# Mutating a nanobody against a MobA/MobL family protein

The target is a MobA/MobL family protein from Xanthomonas: MAIHHTRIKTYSRAKGHSAIAAAAYRGGYLLTDPRSGARHDYRGRAGIIQSRCMAPLGSPAWANDPQALWAAAEAAERRCNSTVCRDFAIALPHELDDPKRWDLTLDIAHRLIERFGFALQASHHRPTKDDPRYFYAHLLATTRRMQASGFSMGASMARRKSNGSVP

The starting binder is a nanobody, numbered sequentially along its chain: QVQLVESGGGLVQPGRSLRLSCAASGYTIKNTLSAWYRQAPGKQRELVASIDEYGRTNYADSVKGRFTISRDNGKNTVYLQMNSLKPEDTAVYYCNVEFLGYWGQGTQVTVSS

Every structure and effect described here is a computed prediction, not a measurement.

## CDR1, CDR2 and the CDR3 backbone

Trial 1. The binder's L33, in CDR1, packs against target Y25, and its D52, in CDR2, hydrogen-bonds to the same tyrosine. Are L33I and D52M together predicted to improve recognition of the target?

Result: No, predicted recognition is about the same, and neither mutation is kept. The binder docks differently, with I33 against target L106 and M52 against target D103, L106 and D107. A similar outcome can thus conceal a different interface.

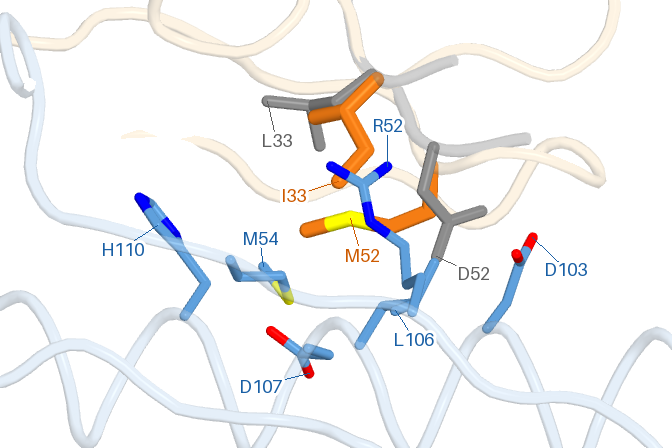
D52M and L33I near target D103, L106 and D107, with the old binder laid onto the new pose, old side chains gray, new ones orange and target residues blue. Throughout, dashed lines are the polar contacts of just the one model drawn; the text goes by what most predictions agree on, which may be fewer bonds.

Trial 2. The binder's G101, in CDR3, makes a backbone-to-backbone hydrogen bond with target G16. What does G101F do to the modelled strength of the complex?

Result: It weakens it greatly, leaving no reliable docking arrangement. Such a close backbone approach probably needs glycine's small size or flexibility. G101 stays.

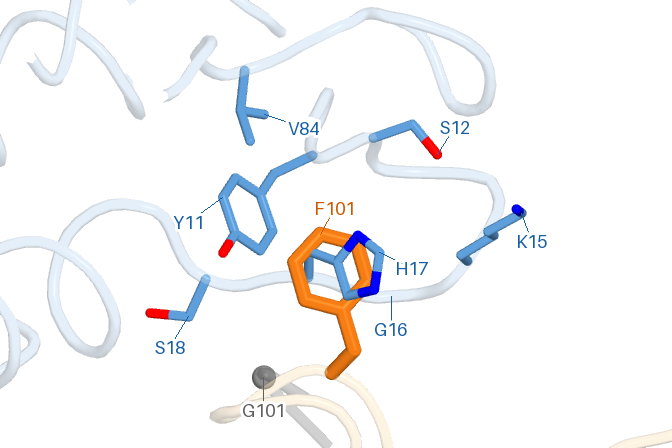
G101F near target K15, G16 and H17, with the variant laid onto the earlier design's pose.

Trial 3. Next door, the binder's L100 rests against target G16. How would predicted binding shift if the binder took on L100I?

Result: It would probably not shift, and L100 stays. Isoleucine touches G16 too, suggesting that this contact is indifferent to where the side chain branches.

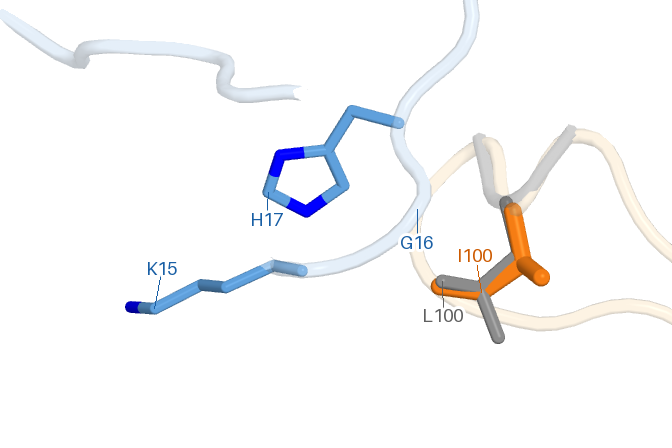
L100I beside target K15, G16 and H17.

Trial 4. The binder's N58, in CDR2, lies against target R45. Does N58W sacrifice predicted binding strength?

Result: Yes, a great deal, and the mutation is dropped. The binder cannot be placed with confidence. Tryptophan often pairs well with arginine, but its broad double ring may not fit here.

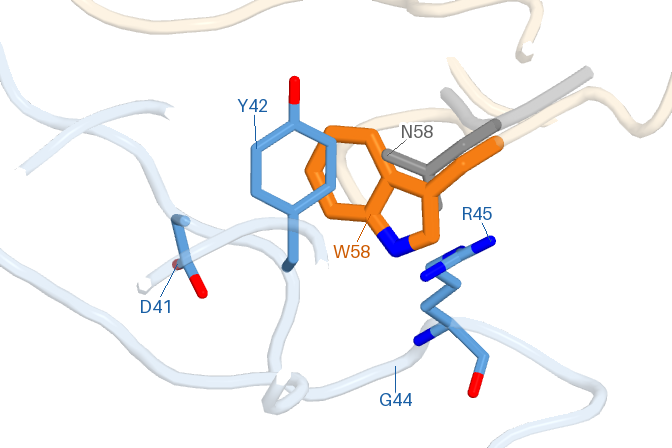
N58W near target Y42, G44 and R45.

## The CDR3 side chains and the CDR2 loop

Trial 5. The binder's F99, in CDR3, nestles among target Y11, A21, A22 and Y25, and its backbone hydrogen-bonds to that of target S18. The binder's D52 bonds to target Y25. Had the binder carried D52W and F99M, would it be expected to hold on more firmly?

Result: No, far less firmly, with no trustworthy pose. The pair removes a hydrogen-bonding carboxylate and a well-surrounded ring, and either loss could be responsible. Neither mutation is kept.

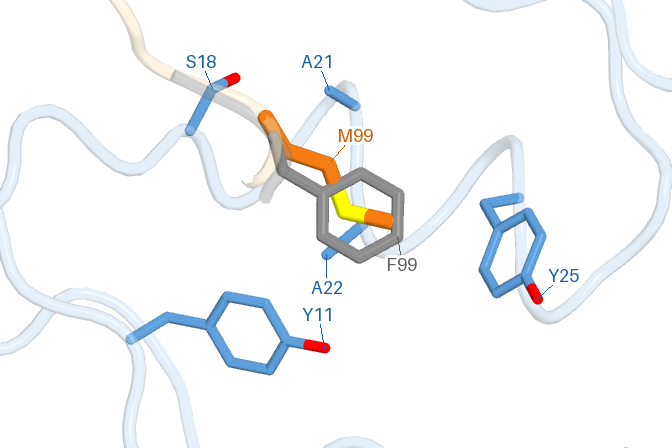
F99M among target Y11, S18, A21, A22 and Y25.

Trial 6. The binder's E98, in CDR3, forms a salt bridge with target K9 and leans on target H17, while its N58 touches target R45. Do N58G and E98N confer better predicted recognition?

Result: No, predicted recognition worsens sharply, and both are discarded. No dependable pose emerges. Asparagine cannot form the salt bridge, and glycine offers R45 no side chain, but their effects cannot be separated.

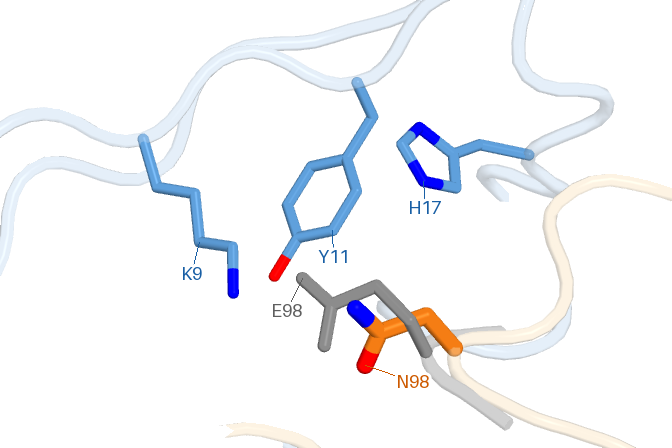
E98N near target K9, Y11 and H17, with the variant laid onto the earlier design's pose.

Trial 7. The binder's F99 touches target Y11, A21, A22 and Y25 with its side chain and S18 with its backbone. What does F99P do to the computed strength of the complex?

Result: It weakens it severely, and the docking becomes uncertain. Proline has no aromatic ring to fill the pocket and no backbone NH to donate, so both kinds of contact may suffer. F99 stays.

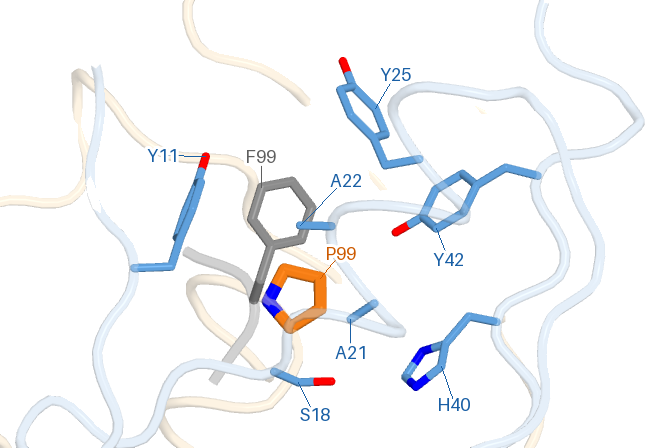
F99P near target Y11, S18, A21, A22 and Y25, with the variant laid onto the earlier design's pose.

Trial 8. The binder's R56, in CDR2, packs against target T128 and sits near the like charge of target R45. Its G101 bonds to the backbone of target G16. How would predicted binding shift with R56D and G101L?

Result: It would likely weaken greatly, and the pair is set aside. The pose shifts: D56 touches target R45 and bonds to the backbone of A46, while L101 only grazes target K15 and H17. Despite new contacts elsewhere, the binder's framework residues Y37 and Q44 lose their hydrogen bonds to target H40 and G37. Given trial 2, replacing G101 is the likelier cause.

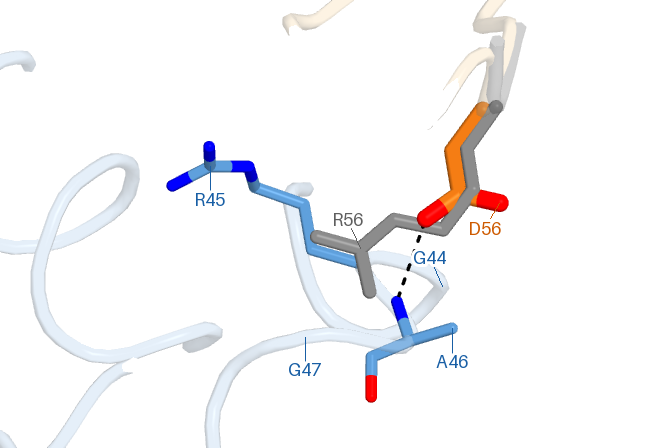
R56D near target G44, R45 and A46, with the old binder laid onto the new pose.

Trial 9. The binder's F99 sits in the pocket lined by target Y11, A21, A22 and Y25. Does F99V sacrifice modelled binding strength?

Result: Yes, heavily, and no credible pose remains. Valine is hydrophobic and keeps a normal backbone, so the pocket appears to need the size or flat shape of the ring as well. F99 stays.

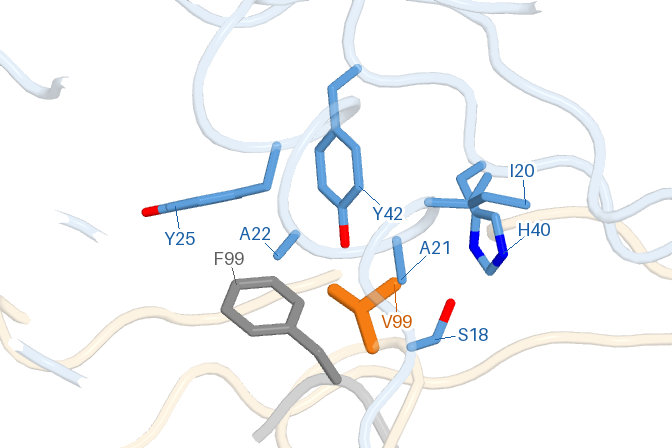
F99V near target A21, A22 and Y25, with the variant laid onto the earlier design's pose.

Trial 10. The binder's R56 touches target T128, with its positive charge close to target R45. With R56D alone, would the binder be expected to hold on more firmly?

Result: Yes, more firmly, and this becomes the best design so far. D56 only brushes target T128 and K129, so the gain probably comes from replacing a repelled positive charge with a negative one near basic residues. This also points to G101L as the trouble in trial 8.

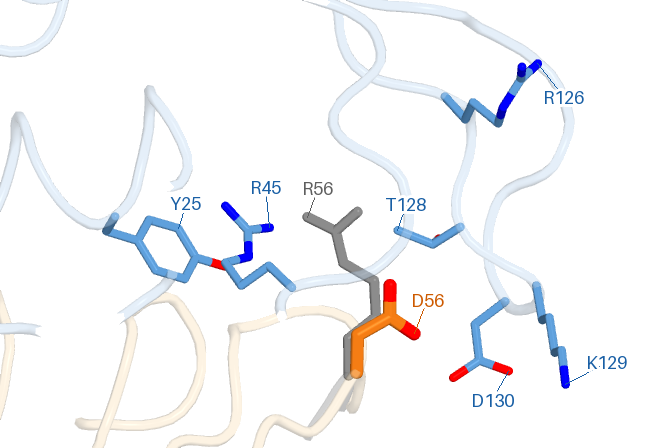
R56D near target R45, T128 and K129.

## Around the target's K9 and Y25

Trial 11. The binder's E98 pairs with target K9 and packs against target H17. Does E98D, added to the R56D design, improve predicted recognition?

Result: No, predicted recognition is far worse, and E98 stays. D98 keeps the salt bridge but loses H17, and the binder's N58 loses a hydrogen bond to the backbone of target R45. Charge alone seems insufficient: a side chain one carbon shorter may reach K9 only at a cost to the fit elsewhere.

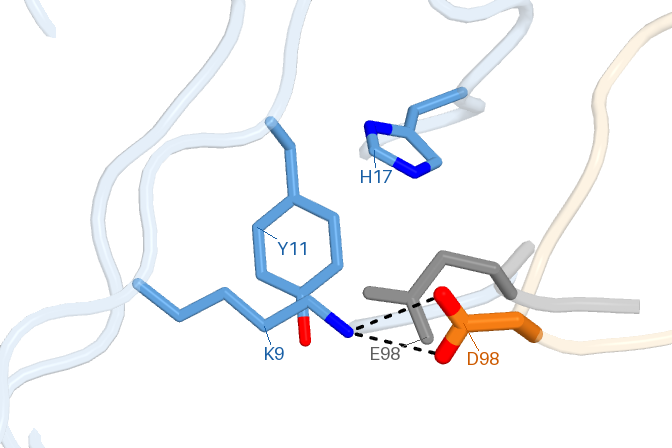
E98D beside target K9, Y11 and H17.

Trial 12. The binder's T32, in CDR1, has no consistent contact with the target. What does T32V do to the predicted strength of the complex?

Result: It strengthens it, and V32 joins D56 in the best design so far. Valine swaps a hydroxyl for a methyl group and makes only glancing contact with target K9. The contacts do not explain the gain.

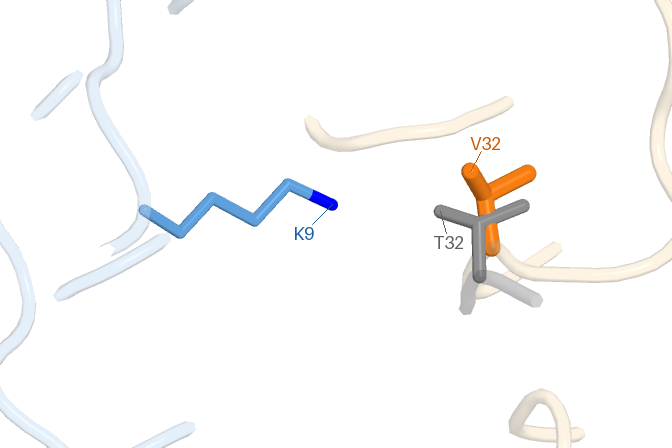
T32V near target K9.

Trial 13. The binder's L33 packs against target Y25. How would modelled binding shift if the binder took on L33G?

Result: It would likely weaken greatly, so L33 stays. G33 makes no lasting contact, and the binder's D52 trades its hydrogen bond to Y25 for a salt bridge with target R45. The binder's E53 now bonds to Y25 and its L47 touches target D41, but these contacts apparently cannot replace hydrophobic packing on the tyrosine.

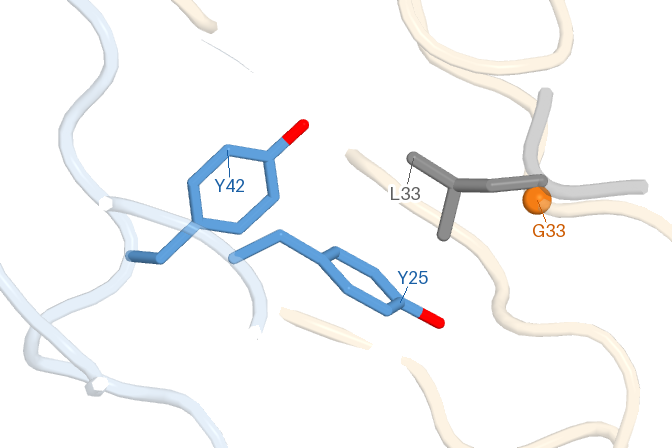
L33G near target Y25 and Y42.

Trial 14. The binder's F99 still lies among target Y11, A21, A22 and Y25. Does F99R sacrifice predicted binding strength?

Result: Yes, a large amount, and the binder finds no convincing pose. Arginine is long enough, but it lacks the aromatic ring and would probably bury a charge in a largely nonpolar pocket. F99 stays.

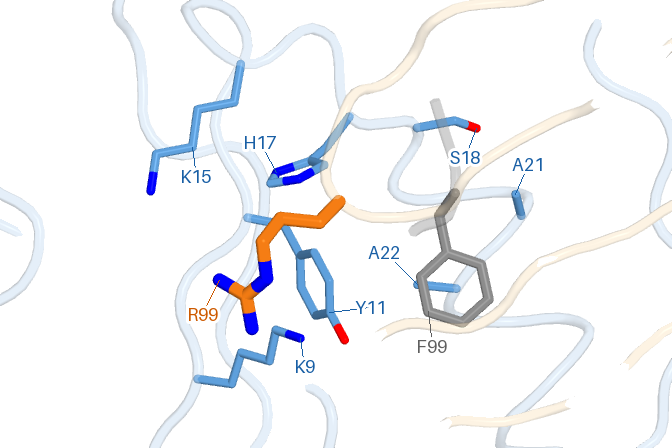
F99R near target Y11, A21 and A22, with the variant laid onto the earlier design's pose.

## CDR2 and the target loops around R45 and D130

Trial 15. The binder's Y54 packs against target T128 and D130, while its N58 touches target R45 and hydrogen-bonds to that residue's backbone. With Y54H and N58Y, would the binder be expected to hold on more firmly?

Result: Yes, more firmly, and both enter the best design so far. H54 keeps the packing and adds a hydrogen bond to D130. Y58 gives up the backbone bond but spreads across target Y42, G44 and R45, and the binder's D56 gains a hydrogen bond to the backbone of target K129. This trial alone cannot divide the credit.

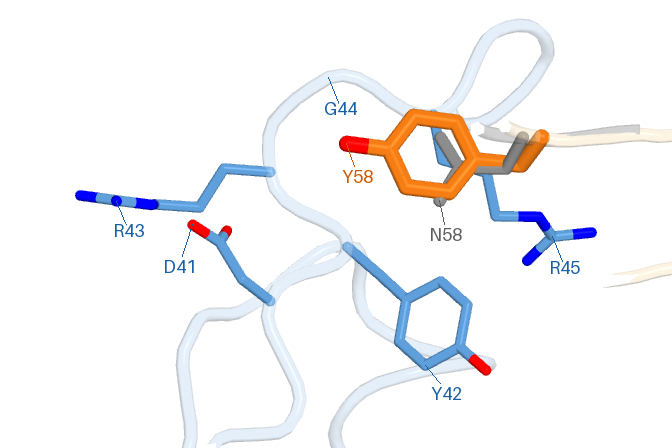
N58Y beside target Y42, G44 and R45.

Trial 16. The binder's Y58 now lies against target Y42, G44 and R45. Does the reversion Y58N, with H54 retained, improve predicted recognition?

Result: No, predicted recognition is essentially unaffected, and Y58 stays. N58 again touches R45 and bonds to its backbone, which seems worth about as much as tyrosine's wider packing. The gain in trial 15 therefore probably comes mainly from Y54H.

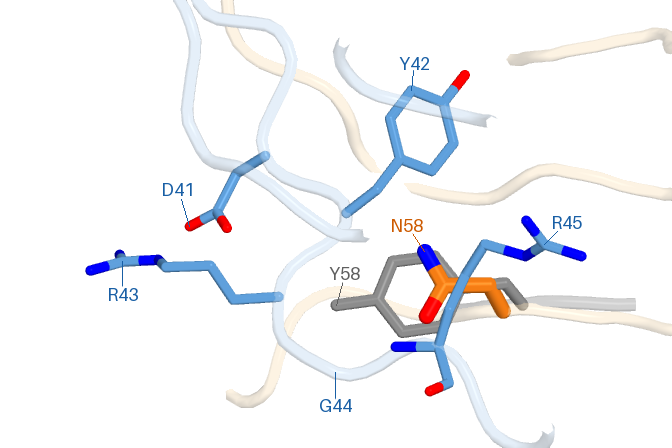
Y58N beside target Y42, G44 and R45.

## What this target wants from a binder

The best design overall carries T32V, Y54H, R56D and N58Y. It has a confidently modelled interface and is predicted to bind far better than the starting nanobody.

Its sequence is: QVQLVESGGGLVQPGRSLRLSCAASGYTIKNVLSAWYRQAPGKQRELVASIDEHGDTYYADSVKGRFTISRDNGKNTVYLQMNSLKPEDTAVYYCNVEFLGYWGQGTQVTVSS

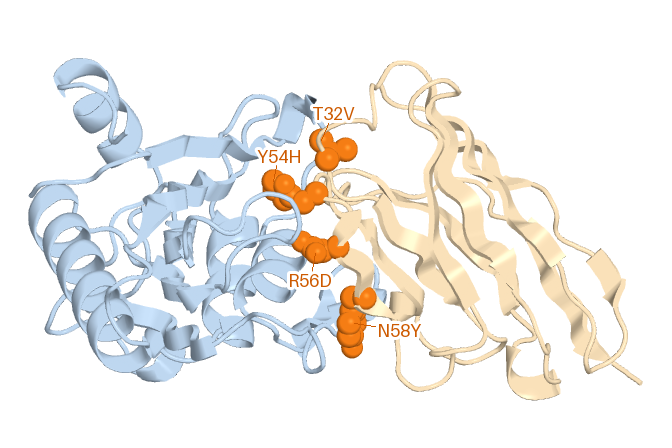
The whole final complex, with the target pale blue, the binder pale orange and the side chains that differ from the start as orange spheres.

In the binder's CDR3, the predictions favor phenylalanine at 99 for the pocket of target Y11, A21, A22 and Y25, glutamate at 98 to reach target K9 and H17, and glycine at 101 against target G16. Position 100 accepts leucine or isoleucine. In CDR1, they favor leucine at 33 against target Y25 and, for unclear reasons, valine at 32.

In CDR2, they favor polar partners: histidine at 54 for target D130, and aspartate at 56 near target R45 and K129. The binder's D52 bonds to target Y25, though it is never mutated alone. Position 58 takes asparagine or tyrosine. The binder's framework residues Y37, Q44, R45 and L47 also grip the target between G37 and Y42, but their importance is untested.

The predictions argue against smaller or charged replacements at binder position 99, a shorter side chain at 98, bulk at 101, glycine at 33, tryptophan at 58 and a positive charge at 56.